The target is a type II toxin-antitoxin system RelE/ParE family toxin from Pseudomonadota.

Target sequence: MELKWTSKALSDLARLYDFLVLASKPAAARTVQSLTQAPVILLTHPRMGEQLFQFEPREVRRIFTGEYEIRYELTGQTIYVLRLWYTRENR

Starting nanobody, numbered sequentially along the chain: EVQLVESGGGVVQPGGSLRLSCAASGFTISSSLMYWYRQAAGIERELIASIFTFGITTYVDSVKGRFTISRDNSENTMYLQMNSLRAEDTGLYYCAAFRSPNLVAATAEKNFYWGQGTLVTVSS

All structures and effects on binding here are computed estimates that no experiment has tested.

Round 1 makes two swaps in the starting binder, Thr53→Asn in CDR2 and Ala106→Ile in CDR3. Thr53 lies against target Gln37 and hydrogen-bonds to it, while Ala106 pairs backbone to backbone with target Leu3. The predicted effect on binding is strongly detrimental. The variant cannot be placed reliably on the target, so the cause is unclear, and the start remains the running best.

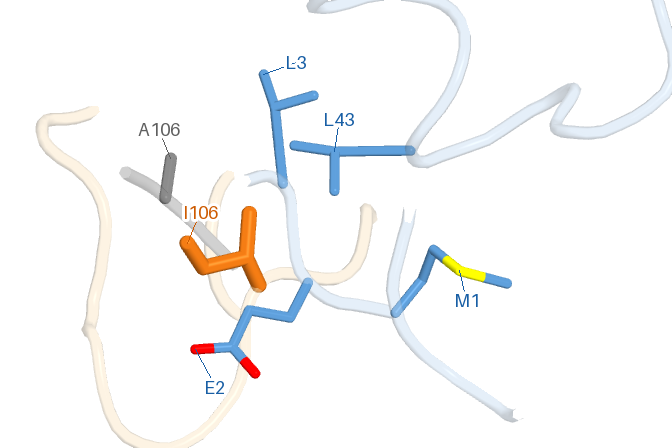
Ala106→Ile overlaid on the earlier pose, with the old side chain gray, the new one orange, and target Met1, Glu2, Leu3 and Leu43 blue. Only one of the repeated predictions is pictured each time, with dashes for its possible hydrogen bonds; the text goes by what most predictions agree on, which may be fewer bonds.

Round 2 pairs Thr53→Phe with Ile56→Gly, both in CDR2. Thr53 bonds to target Gln37, whereas Ile56 only grazes target Ser34. The computed verdict is that binding worsens. No dependable pose emerges, but losing a hydroxyl or loosening the loop with glycine could contribute.

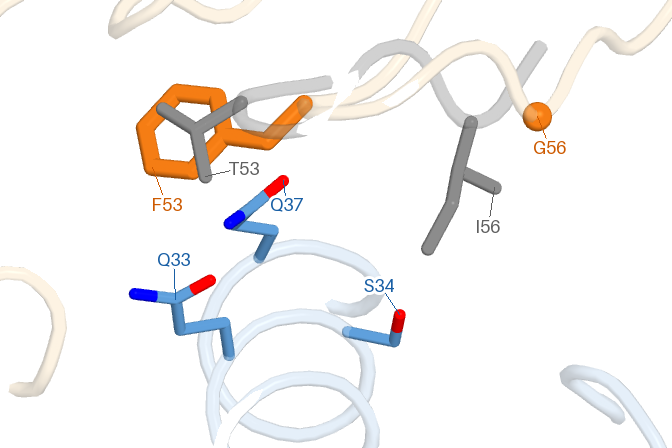
Thr53→Phe and Ile56→Gly beside target Gln33, Ser34 and Gln37.

Round 3 tries Ile56→Leu, at the fringe near target Ser34, and Phe112→Ala in CDR3, where the ring covers target Val40, Leu43 and Thr44. This variant is predicted to lose much of its affinity. Its placement is uncertain, though alanine is plausibly too small to cover that largely nonpolar stretch of helix.

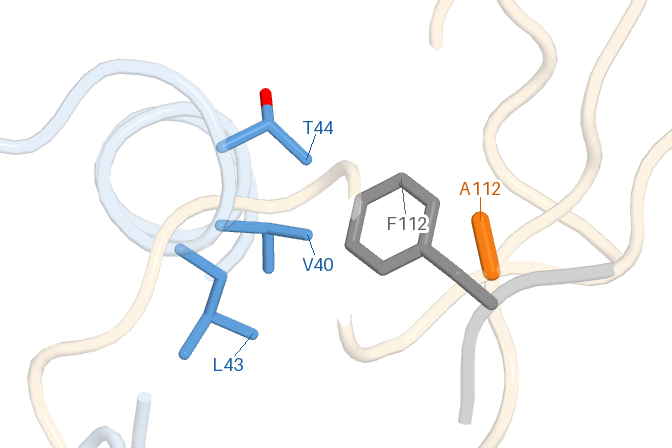
Phe112→Ala overlaid on the earlier pose, with target Val40, Leu43 and Thr44.

Round 4 combines Phe54→Ser in CDR2 with Thr107→Tyr in CDR3. Phe54 rests on target Arg30 and Gln33, and Thr107 on target Glu2. With these swaps, the modeled association seems to deteriorate. The new contacts are unresolved, but serine probably cannot match a ring lying along those long target side chains.

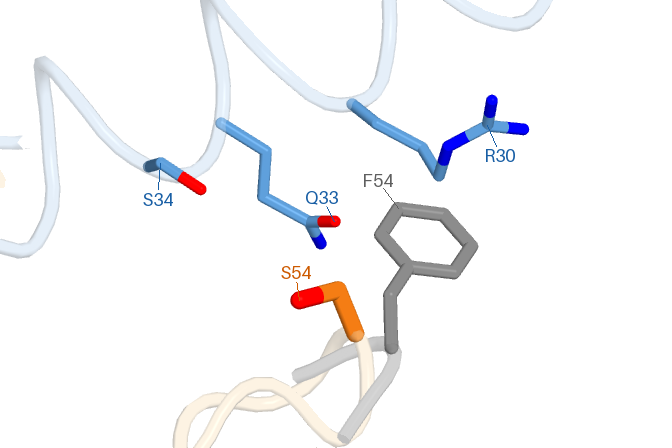
Phe54→Ser beside target Arg30, Gln33 and Ser34.

Round 5 assesses Tyr35→Ile in CDR1 with Phe54→Arg. Tyr35 touches target Ile41, and Phe54 meets target Arg30 and Gln33. Predicted binding is far weaker than that of the running best. The model settles on no clear arrangement; removing both rings, or putting a positive charge near target Arg30, may be responsible.

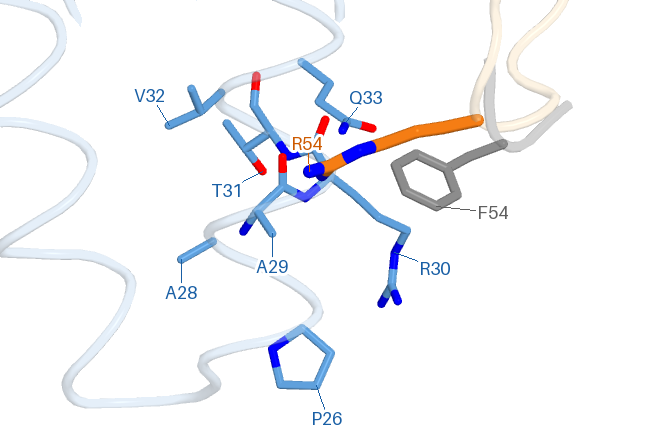
Phe54→Arg overlaid on the earlier pose, with target residues including Ala29, Arg30 and Gln33.

Round 6 brings Leu33→Arg in CDR1 and Phe112→Tyr. Leu33 sits against target Gln37 and Val40, and Phe112 against target Val40, Leu43 and Thr44. The pair is expected to destabilize the complex greatly. Without a trustworthy pose, we can only suspect that this nonpolar patch accommodates a charge or hydroxyl poorly.

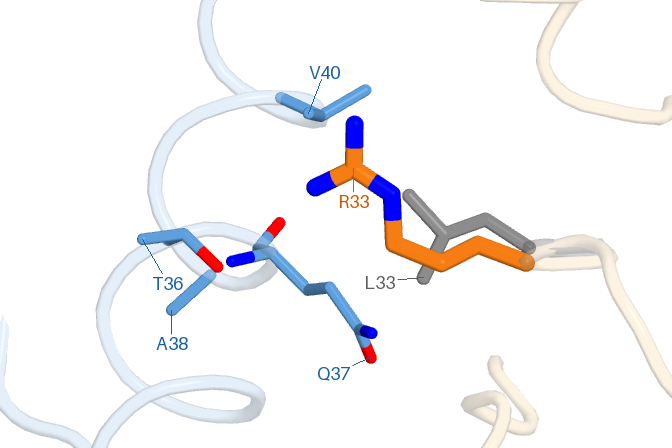
Leu33→Arg overlaid on the earlier pose, with target Thr36, Gln37, Ala38 and Val40.

Round 7 makes Leu33→Ser and Phe54→Ser. The leucine contacts target Gln37 and Val40, the phenylalanine target Arg30 and Gln33. The computed effect on binding is highly unfavorable. No reliable complex is available, but both swaps remove hydrophobic bulk that presumably holds the binder against the helix.

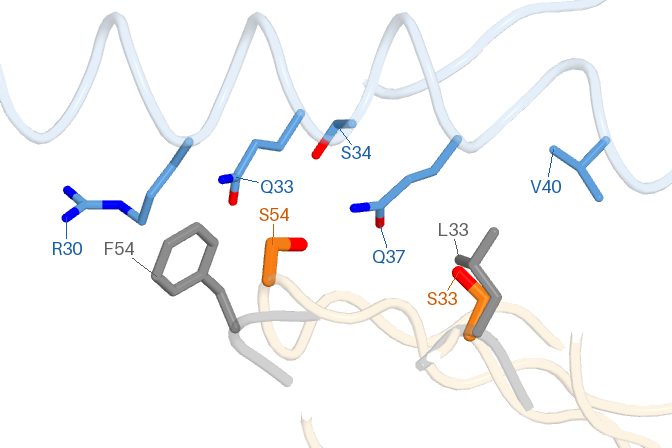
Phe54→Ser and Leu33→Ser overlaid on the earlier pose, with target Arg30, Gln33, Gln37 and Val40.

Round 8, still working from the start, introduces Phe52→Trp in CDR2 and Ala105→Tyr in CDR3. Phe52 lies over target Ser34, Gln37 and Ala38, while Ala105 just brushes target Leu3. The predicted verdict is much improved binding, and this variant becomes the running best.

Trp52 covers the same residues with a larger ring. Tyr105 hydrogen-bonds to target Glu2 and lies against Glu2 and Lys4, whose side chains project from the same face of a strand. Binder Val104 also gains contact with target Leu10. Broader packing and the new bond probably explain the gain, though this round cannot divide the credit.

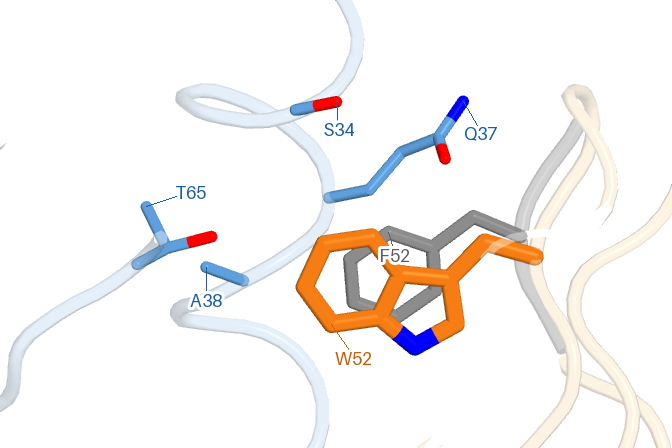
Phe52→Trp among target Ser34, Gln37, Ala38 and Thr65.

Round 9 adds Ala106→Asn and Thr107→Ser to the new running best. Ala106 shares a backbone hydrogen bond with target Leu3, and Thr107 touches target Glu2. The variant is predicted to lose affinity sharply. Its binding mode is unresolved, but both replacements may destabilize the pairing of CDR3 with the target strand.

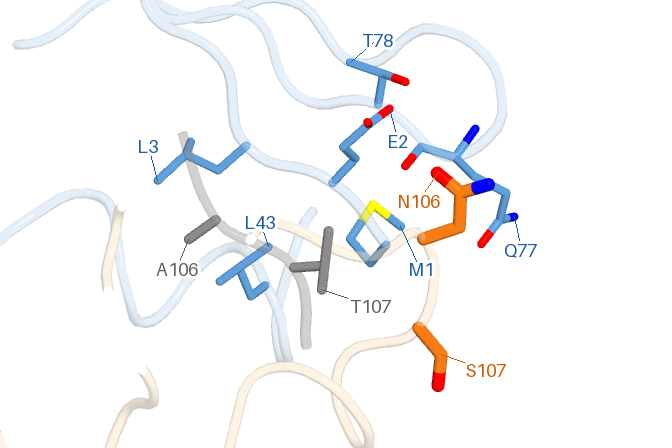
Ala106→Asn and Thr107→Ser overlaid on the earlier pose, with target Met1, Glu2, Leu3 and Leu43.

Round 10 makes Val104→Phe and Glu109→Asp in CDR3. Val104 pairs with the backbone of target Trp5 and touches Trp5 and Leu10, while Glu109 hydrogen-bonds to the backbone of target Met1. With these swaps, the modeled association seems to improve, and both join the running best.

Phe104 retains valine's contacts and also reaches target Leu13 and Thr36. The shorter Asp109 has no consistent partner. The likely reading is that filling the hydrophobic space between strand and helices outweighs the lost bond, although neither swap is tested alone.

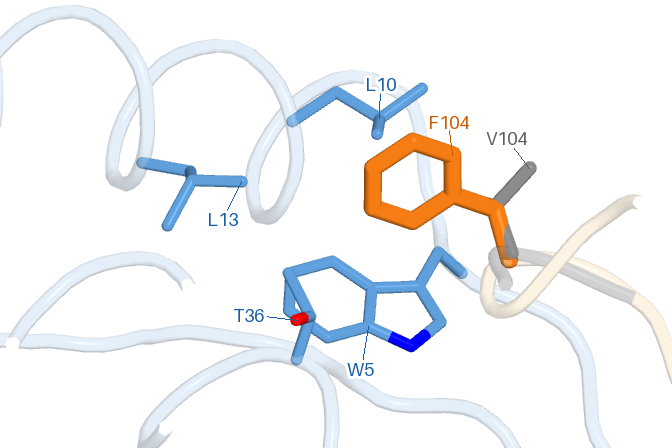
Val104→Phe among target Trp5, Leu10, Leu13 and Thr36.

Round 11 examines Thr53→Phe with Tyr105→Thr. Thr53 hydrogen-bonds to target Gln37, and Tyr105 bonds to target Glu2 while lying across Glu2 and Lys4. Computed binding is weaker than that of the running best. Phe53 keeps the packing and backbone bond to Gln37 but loses the side-chain bond, and Thr105 scarcely reaches target Leu3 and Lys4. Binder Ile56 and Leu103 now settle against target Ser34 and Gln37, respectively, apparently without making up the loss.

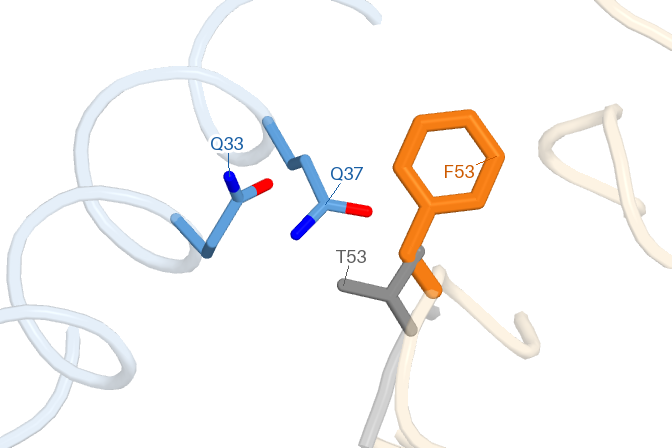
Thr53→Phe beside target Gln33 and Gln37.

Round 12 tries Tyr105→Trp, at the contact with target Glu2 and Lys4, and Ala106→Gly, opposite target Leu3. The predicted outcome is a much less stable complex. Trp105 preserves the packing but lacks the hydrogen bond to Glu2, and Gly106 still pairs with Leu3. These modest changes hardly explain so large a drop; glycine's flexibility may add a cost.

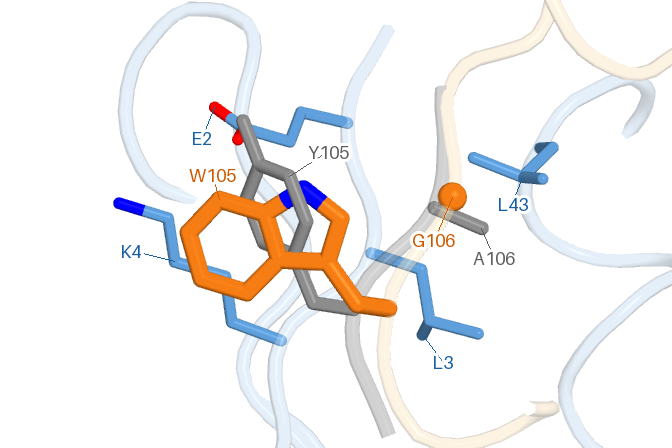
Tyr105→Trp and Ala106→Gly with target Glu2, Leu3, Lys4 and Leu43.

Round 13 combines Leu33→Asn and Tyr105→Arg. Leu33 touches target Gln37 and Val40, and Tyr105 spans target Glu2 and Lys4. The expected effect on binding is severely detrimental. Arg105 forms a salt bridge with Glu2 but also presses against the positively charged Lys4. Asn33 misses Val40, binder Trp52 and Thr53 lose their packing against target Gln37, and binder Phe98 leaves target Leu43. Repulsion and looser packing probably outweigh the salt bridge.

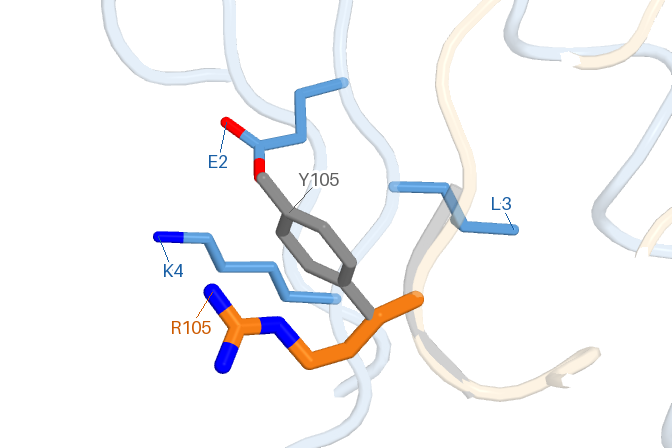
Tyr105→Arg beside target Glu2, Leu3 and Lys4.

Round 14 makes Leu33→Gln, facing target Gln37 and Val40, and Ala106→Val, at the backbone pairing with target Leu3. The computed verdict is much worse binding. Yet the new glutamine keeps both contacts and hydrogen-bonds to the backbone of Gln37, while Val106 stays paired and adds packing against target Leu3 and Leu43. The contacts do not explain the result, though burying a polar amide or crowding the strand might.

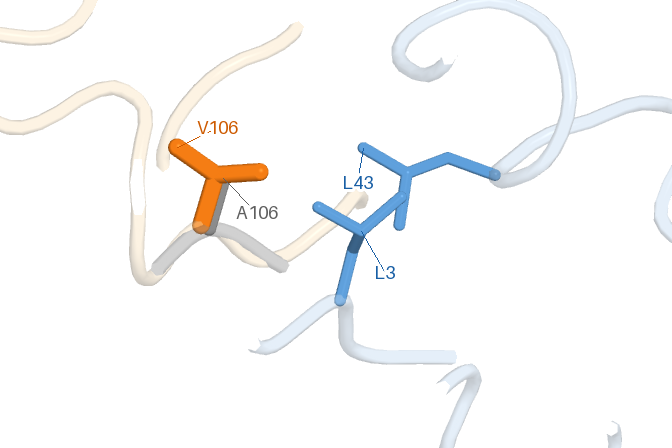
Ala106→Val beside target Leu3 and Leu43.

Round 15 pairs the reversion Trp52→Phe with Ala108→Val in CDR3. Trp52 covers target Ser34, Gln37 and Ala38, and Ala108 bonds backbone to backbone with target Met1. The variant is predicted to lose affinity. Both positions keep their partners, so the reason is uncertain: the smaller ring may bury less surface, or valine may fit less comfortably.

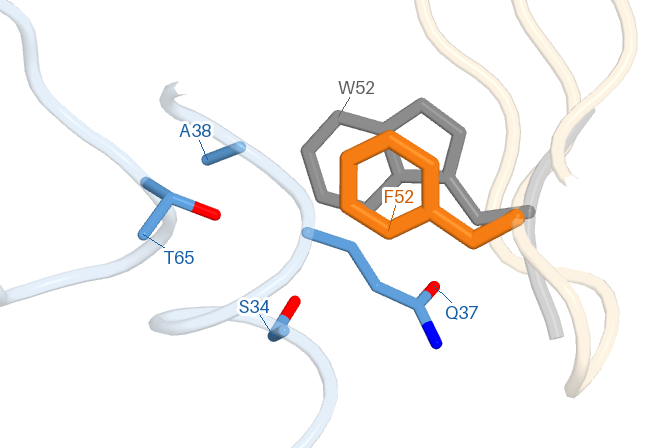
Trp52→Phe among target Ser34, Gln37, Ala38 and Thr65.

Round 16 tries Phe98→Asn and Phe104→Leu in CDR3. Phe98 rests on target Val40 and Leu43, and Phe104 nestles among target Trp5, Leu10, Leu13 and Thr36. With these swaps, the modeled association seems to deteriorate greatly. No convincing pose is found, but losing aromatic bulk at both hydrophobic sites is a plausible cause.

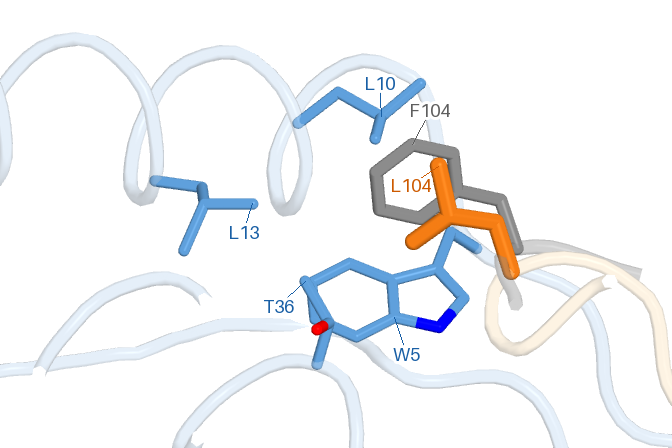
Phe104→Leu among target Trp5, Leu10, Leu13 and Thr36.

The best design overall is that of round 10, carrying Phe52→Trp, Val104→Phe, Ala105→Tyr and Glu109→Asp. It is predicted to bind far better than the start, with moderate confidence in its modeled interface.

Its sequence: EVQLVESGGGVVQPGGSLRLSCAASGFTISSSLMYWYRQAAGIERELIASIWTFGITTYVDSVKGRFTISRDNSENTMYLQMNSLRAEDTGLYYCAAFRSPNLFYATADKNFYWGQGTLVTVSS

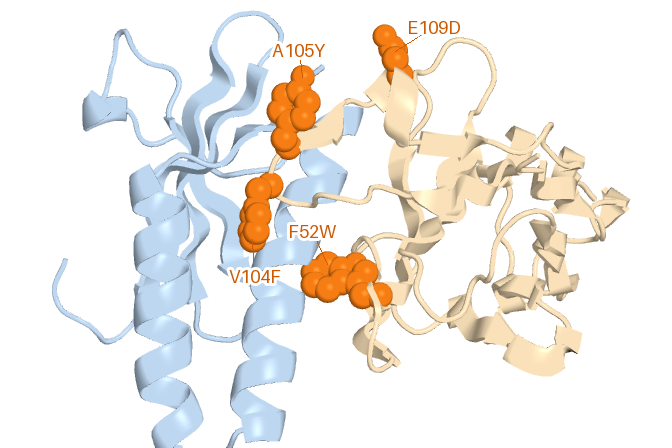
The whole final complex, with the target pale blue, the binder pale orange, and side chains that differ from the start as orange spheres.

The predictions favor a binder that engages both the target's N-terminal strand and its helical surface from Arg30 to Thr44. Along the strand, binder positions 104, 106 and 108 make backbone hydrogen bonds to target Trp5, Leu3 and Met1. The favored combination has a large hydrophobic ring at 104, a tyrosine at 105 that both packs and hydrogen-bonds, and alanines at 106 and 108.

Along the helix, the preferred binder uses aromatic side chains at 35, 52, 54, 98 and 112, a nonpolar leucine at 33, and a small hydrogen-bonding threonine at 53. Its framework residues Tyr37 and Leu47 add contacts around target Ile41, Thr44 and His45, but are never varied.

Because every swap comes paired with another, the cautions for individual positions are inferences. The predictions argue against shrinking the binder's interface rings, making position 33 polar, placing positive charge beside target Lys4 or Arg30, and making position 106 bulkier or more flexible. They favor broad nonpolar packing around an undisturbed backbone pairing, and an extra hydrogen bond or salt bridge does not by itself ensure a better prediction.